# Side-chain replacements in a minibinder against a phage P1-related protein

The target was a phage P1-related protein from Eubacteriales.

Target sequence: MPESPSWLPEIIKLEDYGGDWGRFIESIYQCFRTDFVDNTAFFQSLRVAIQREPMLNGKEETFWHIVTCEDENKCRYPDLRRCERIRWPKAILDNFSDKHIKIWETVRGRDKRTTIWFEPLDYVVILSNKRNYYLLITAYCVTNKSKRAKLKKEYERSLKG

Starting binder: NKAEQRARLKKRAQKLAKRFGMTPSQAKDLFDNFLMINASFVEFKELGLDEPFKGYDDDSDDD

Here is the predicted structure of the unmutated complex.
């Protein structure tokens, strides 16, 4: 088994909740709430905000973006791997100086984005660069070789620019 | 096309419920949760609030 760095929290498994989806999702949300709502998260000394509206079941839009994904038919589902890793975005932001974390900026229209890739376990955090803070857009696992290759090329391109 | 979406969500919820040995009540709660999530994201997009998040919604990381 590959070893996780000491700063990376263990995943939170649905199995430990006996399949009780409601209790699982509430527990996952409390982690997100601690990391990004009740306390201020920081990245490189600037605060990290989240998108609140629209709320669903009292939970912010960013939470739902992190824990769900869409398939090719535009059906949206909870993503268990994202749910299990809900504490990873904050941990990665706190430990951005780790030598295995790759960080780069890209431009998207009038918006600038920061991509933070924890390459050994293929986890990515996406921030939008605002004037004096960051907005947490989403976070996800890299499970596709094609997308991983695209990420790597993006990173390599950023080193030359 | 709501009927097709509902059927796909139900099938996905049944698959997950079977994988984790959920009771029928738990499986129903899961399916209801899927419906609410999808309705909320439709609203999010219709209100035009989704522009900053585009390009990450269609990622099939779960695959």

All structures were computed, and every verdict on whether binding rose, fell or held steady was a prediction rather than a measurement.

## Round 1: I37->V

Replacing I37 with valine in the binder's second helix gave a large predicted gain. Isoleucine had packed against target W64, T68, R76 and P78, whereas valine, one carbon smaller, kept only W64 and P78. Elsewhere, binder R12, L16 and M36 picked up contacts with target D71, W21 and N57, respectively. The smaller hydrophobic group may have let the helices settle more comfortably. This became the working design.

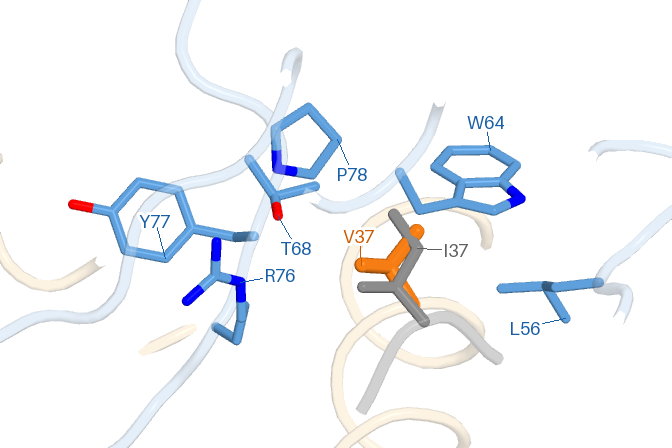
I37->V beside target W64, T68, R76 and P78, with the old side chain gray, the new one orange and target residues blue. Each close-up shows one of several predicted models, with close polar atoms joined by dashes; a bond that most other predictions lack is treated as absent in the text.

## Round 2: R8->T, R12->Y, Q26->S and F34->R

Computed binding fell sharply with this set, and it was dropped. No reliable pose emerged, so only the former contacts offered clues. Binder R8 had rested on target N73 and C75, R12 had formed a salt bridge with D71, and Q26 had hydrogen-bonded to the G18 backbone. Putting a charge where binder F34 had covered target Y77 and P78 was plausibly costly, but no replacement could be blamed individually.

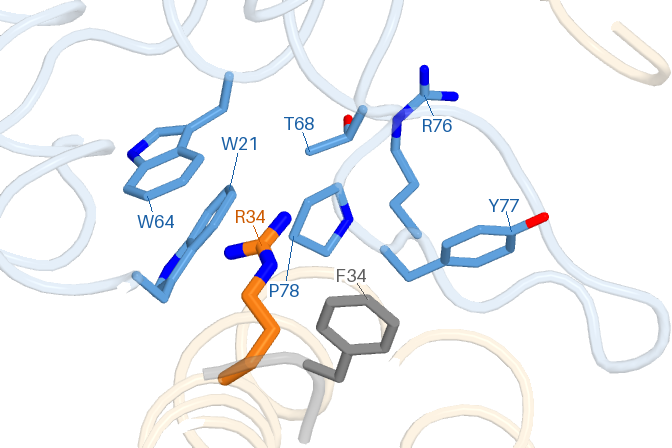
F34->R with target W64, R76, Y77 and P78.

## Round 3: N33->F, F44->N and D61->S

Together, these replacements were predicted to improve binding. Binder F33 gave up asparagine's hydrogen bond to target W21 but spread across W21, I25, W64 and P78, a hydrophobic patch well suited to a ring. Binder S61 replaced a likely repulsion from target D79 with hydrogen bonds to it. N44, meanwhile, lost most of phenylalanine's packing on target P54, E61 and H65. Their separate contributions were unknown, and all three entered the working design.

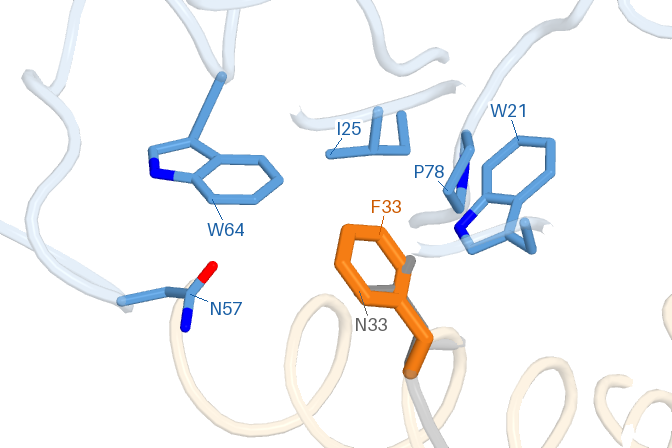
N33->F with target W21, I25, W64 and P78.

## Round 4: F20->H

F20->H left computed binding essentially unchanged. At the end of the binder's first helix, histidine still lay against target L14 and L80, though it no longer reached E15. A smaller, more polar ring apparently served about as well here. The working design kept F20.

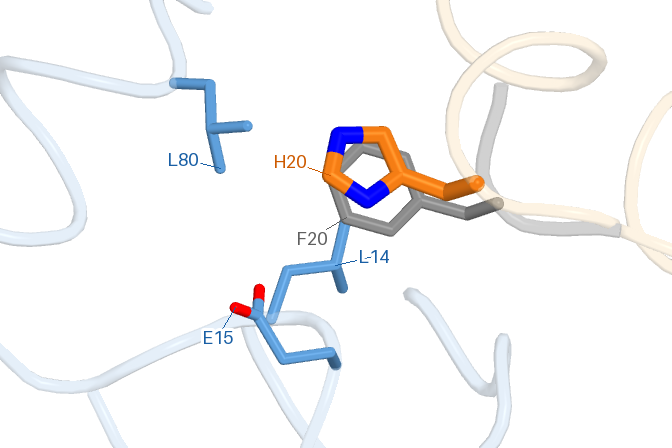
F20->H near target L14, E15 and L80.

## Round 5: R12->K

No real change in binding was predicted for R12->K. Lysine preserved the first helix's packing on target Y77 but lost arginine's hydrogen bond to that residue and its salt bridge with D71. Those polar links seemed dispensable in this setting, perhaps because water competes for exposed charges. R12 stayed.

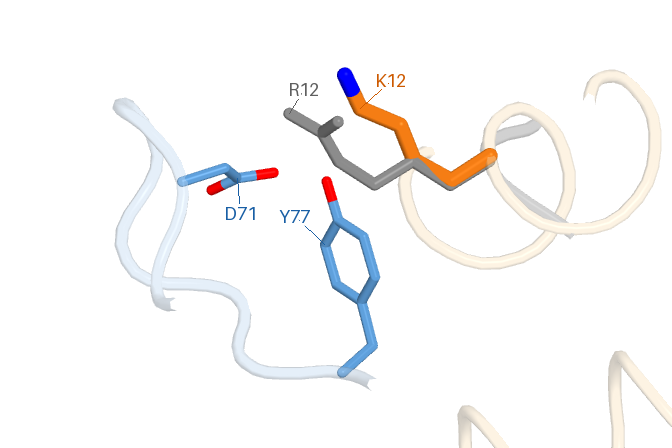
R12->K alongside target D71 and Y77.

## Round 6: L30->M, F41->R, Y56->H and D59->E

This combination brought a large predicted loss and was set aside. Binder R41 formed a salt bridge with target E61, but abandoned phenylalanine's packing on W64 and H65 and put a positive charge near R76. In the binder's tail, H56 traded contacts with target R113, I126 and I137 for R108 and T138, while E59 lost the salt bridge to K147. M30 still touched target W21. The new polar contacts probably could not repay the lost packing.

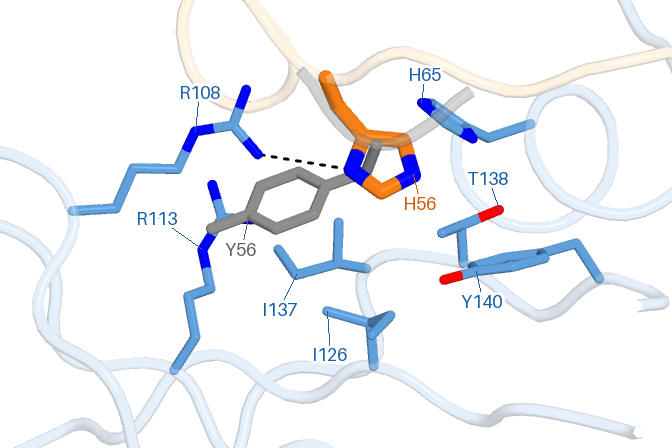
Y56->H among target R108, R113, I126, I137 and T138.

## Round 7: R8->K, F33->W, K45->I and P52->L

Computed binding dropped steeply with these four, so none was kept. Binder K8 only grazed the target loop around N73 and lost C75, while I45 could not maintain lysine's salt bridge with target E70. W33 touched the same residues as phenylalanine, and L52 packed more fully on target Q51, L135 and I137. The lost contacts may have dominated, although crowding by tryptophan or extra flexibility without proline could also have mattered.

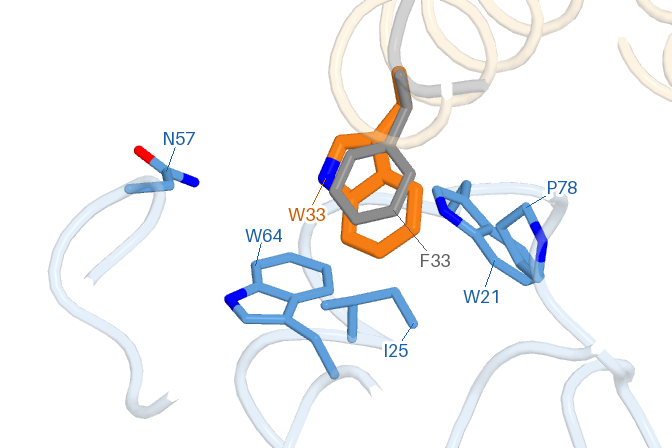
F33->W against target W21, I25, W64 and P78.

## Round 8: S60->P

With S60->P in the binder's tail, predicted binding held level. Serine's hydrogen bond to target Y77 gave way to proline packing on D71, and binder R12 lost its salt bridge to that aspartate. The gains and losses may have roughly cancelled. The working design retained serine.

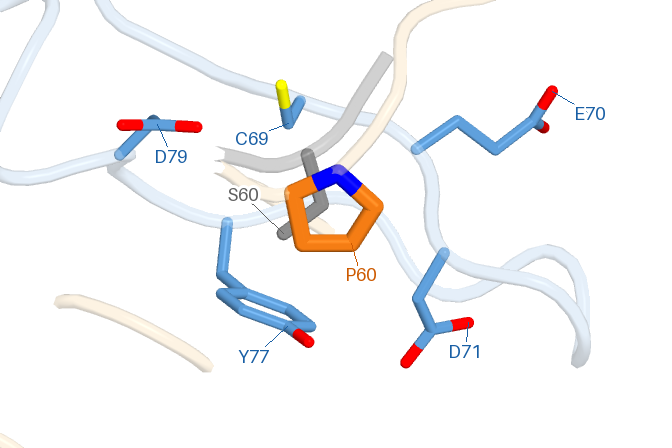
S60->P near target D71 and Y77.

## Round 9: E4->K

E4->K made no appreciable difference to computed binding. Neither side chain at this early position in the binder's first helix held a steady contact with the target, which probably explained why even a charge reversal was tolerated. It was not adopted.

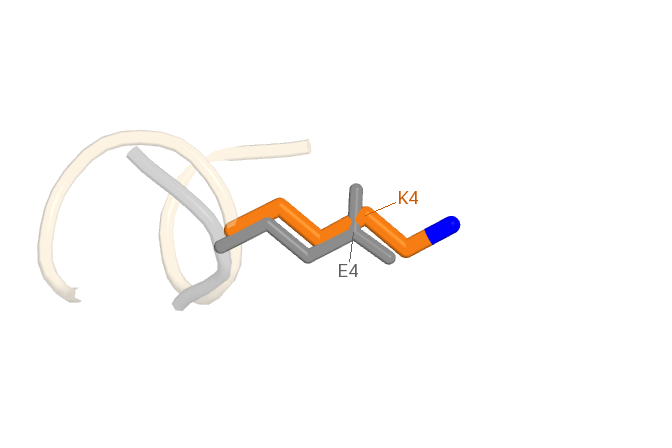
E4->K, with no target residue close enough to be drawn.

## Round 10: L9->F, L30->F and D57->E

These replacements were predicted to impair binding severely and were discarded. Binder L9 had packed on target C75 and Y77, but the bulkier F9 merely brushed C75. E57 kept the salt bridge to target R76 while bringing its charge close to E70. F30 added target P78 to its W21 contact. A poorer fit of the first helix and repulsion in the tail were both plausible causes.

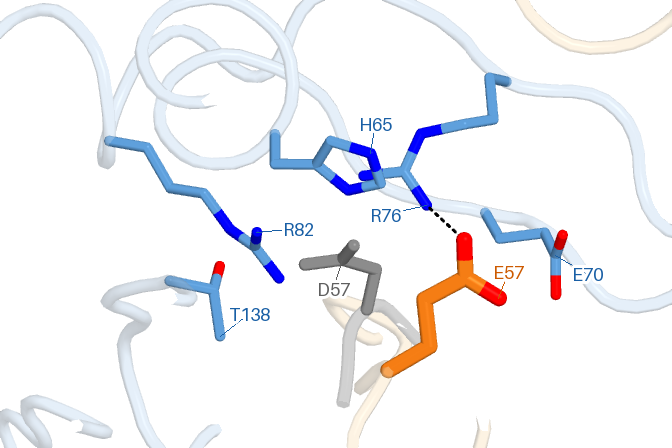
D57->E with target E70, R76 and R82.

## Round 11: F20->H, N38->H, K45->R and S60->P

Computed binding went up with this set, which became the working design. Binder H38 kept asparagine's hydrogen bond to the target R76 backbone and added packing on C75. R45 preserved the salt bridge with target E70, P60 lay against C69 and D71, and H20 touched only L14. Binder E51 also gained a salt bridge with target R108. Since F20->H and S60->P had each been neutral alone, the gain may have come from H38, R45 or the combination.

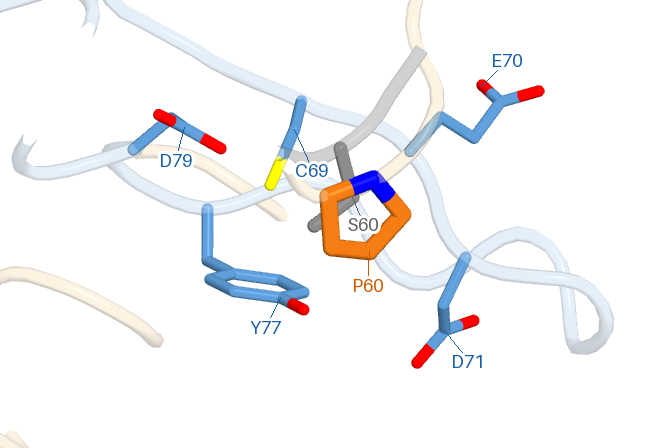
S60->P beside target C69, D71 and Y77.

## Round 12: L49->I

L49->I produced a predicted loss. In the binder's third helix, isoleucine actually packed on target P54, which leucine had scarcely reached. Farther along, however, binder D57 lost its contact with target Y140 and its hydrogen bonds to T143. Branching closer to the backbone may have shifted the tail, at a cost exceeding the local benefit. Leucine stayed.

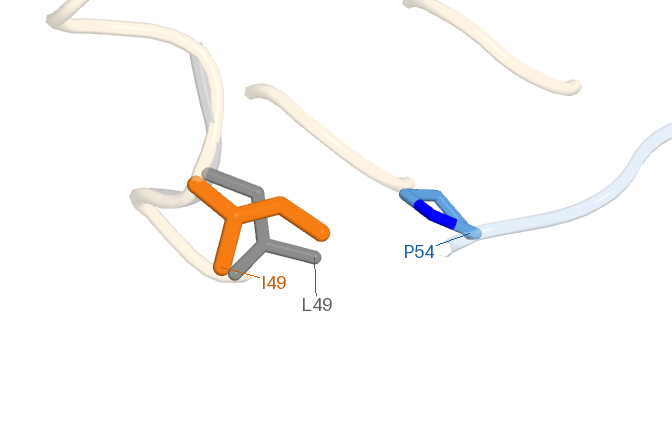
L49->I next to target P54.

## Round 13: H20->K, F34->M, F41->M and F53->V

Binding was predicted to weaken with this group, and it was not carried forward. Binder M34 kept target Y77 but lost P78, while V53 lost Q51 and E61 and picked up T138. M41 retained phenylalanine's partners and added target T68, and K20 gained a salt bridge with E15. Despite those additions, flexible or smaller side chains may have filled the surface less well than the rigid rings had.

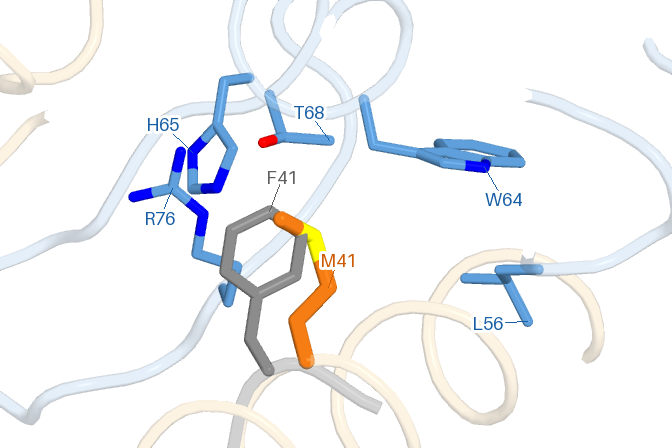
F41->M with target W64, H65, T68 and R76.

## Round 14: R12->K, H38->N and Y56->D

Computed binding went down for this trio, leaving the working design unchanged. Binder Y56 had hydrogen-bonded to target R108 and R113 and packed on I126, T138 and Y140, whereas aspartate made no lasting contact. N38 kept the bond to the target R76 backbone but lost C75, and K12 again held only Y77. Given the earlier neutral result for R12->K, the other two replacements were the likelier causes.

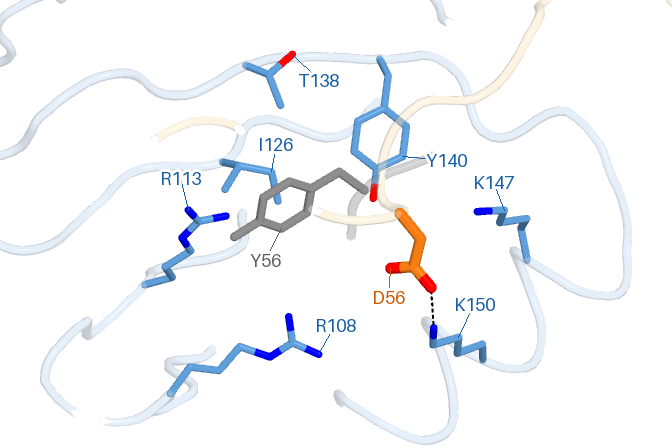
Y56->D among target R108, R113, I126, T138 and Y140.

## Round 15: Q5->E, L16->F, Q26->Y and P60->L

The result for these four was a predicted loss, and they were dropped. Binder E5 lost glutamine's hydrogen bond to the target N73 backbone, and Y26 lost those to G18 and G19, although both still packed on the target. L60 kept target D71 but not C69. F16 made fuller contact with target L14, W21 and L80, yet this apparently did not compensate. Glutamine can donate hydrogen bonds to backbone carbonyls, which a charged glutamate cannot.

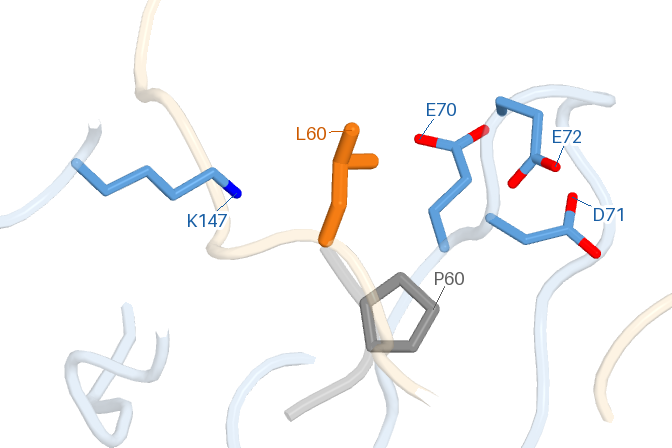
P60->L near target E70, D71 and E72, with the old binder laid onto the new pose.

## Round 16: R12->K, E51->S and D63->L

This set was predicted to impair binding and was not retained. Binder S51 lost both the salt bridge and the backbone hydrogen bond that glutamate had made with target R108, and binder D57 let go of T143. K12 this time preserved the salt bridge to target D71, while L63 found no stable partner at the binder's tip. A looser hold around position 51 and the tail seemed the likeliest explanation.

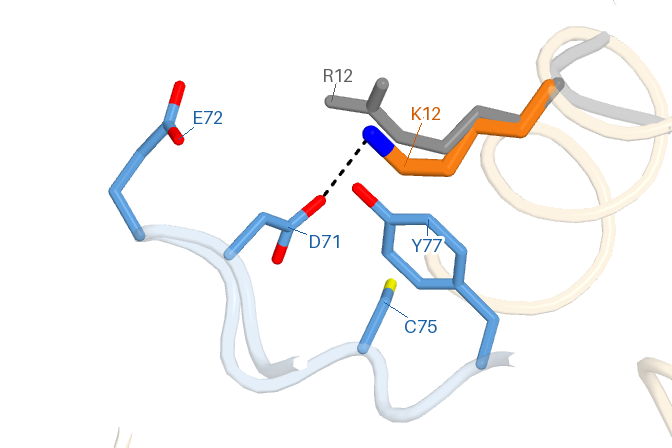
R12->K with target D71, E72 and Y77.

## Round 17: L9->M, F41->Y and L49->M

Predicted binding declined with these replacements, so the working design stood. Binder Y41 hydrogen-bonded to target E70 but left W64 and H65, as though its hydroxyl had drawn the ring away. M9 lost target Y77. M49 packed on target P54 while binder D57 lost Y140 and T143, echoing L49->I. Any of these shifts could have contributed.

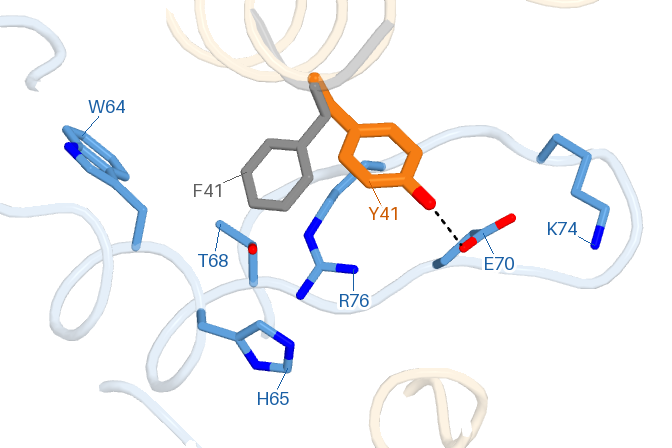
F41->Y among target W64, H65, E70 and R76.

## Round 18: Q5->R, V37->T and F53->A

A predicted loss followed these three changes, and none was adopted. Binder T37, similar in shape to valine but polar, kept target P78 and lost W64. A53 touched only target H65, giving up Q51, E61 and I137, and R5 lost the hydrogen bond to the N73 backbone. Reduced hydrophobic coverage offered a reasonable explanation, though the effects were not separated.

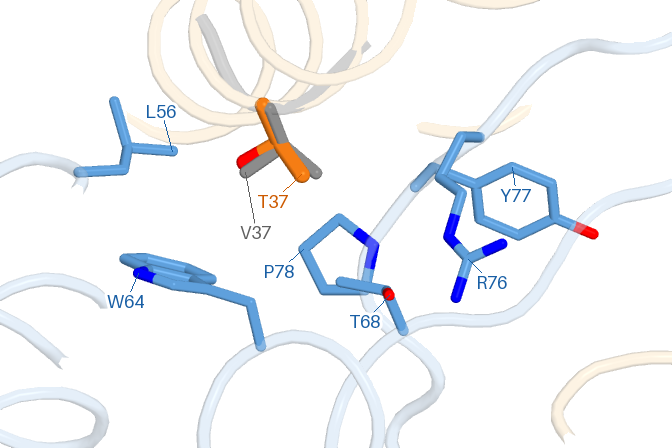
V37->T beside target W64, T68 and P78.

## Round 19: H38->E

H38->E lowered computed binding and was rejected. Glutamate still packed on target C75 and was modelled with a hydrogen bond to the R76 backbone, so the local contacts did not explain the result. Elsewhere, binder L9 lost target Y77, and D57 lost Y140 and the T143 backbone, hinting at a wider adjustment.

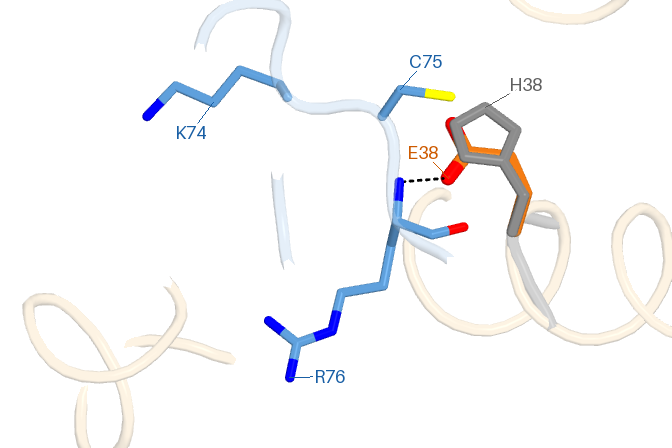
H38->E near target K74, C75 and R76.

## The final design

The best design overall came from round 11. It carried F20->H, N33->F, I37->V, N38->H, F44->N, K45->R, S60->P and D61->S, and had a confidently modelled interface and a large predicted gain over the start.

Final binder: NKAEQRARLKKRAQKLAKRHGMTPSQAKDLFDFFLMVHASFVENRELGLDEPFKGYDDDPSDD

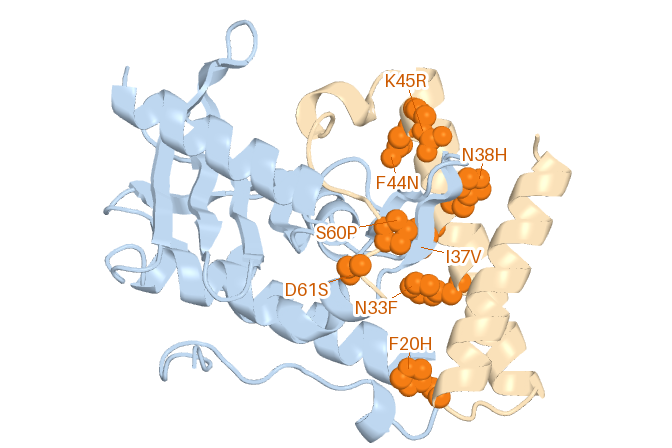
The final complex, with the target pale blue, the binder pale orange and side chains that differ from the start as orange spheres.

## What this target wants from a binder

The predictions favored a hydrophobic face on the binder's second helix, covering target W21, I25, W64, H65, Y77 and P78. That meant phenylalanine at 33, 34 and 41 and a compact valine at 37, the only replacement to give a predicted gain by itself. Histidine was preferred to glutamate at 38, beside target C75 and R76, and a positive side chain at 45 paired with E70.

Around that core, the favored design used binder L9 against target C75 and Y77, and glutamines at 5 and 26 to bond with the target backbone. Binder F53 and Y56 supplied aromatic packing, E51 and the tail aspartates met target R108, R76, R82 and K147, and a neutral serine at 61 suited target D79. Positions 4, 12, 20 and 60 tolerated the single replacements tried.

The predictions argued against charged or more polar groups at 34, 37 and 41, smaller side chains at 53 and 56, and changes at 49 that loosened the tail. Most of those warnings came from combined replacements and remained tentative. Extra local contact was not enough on its own, as it often came with lost contacts elsewhere.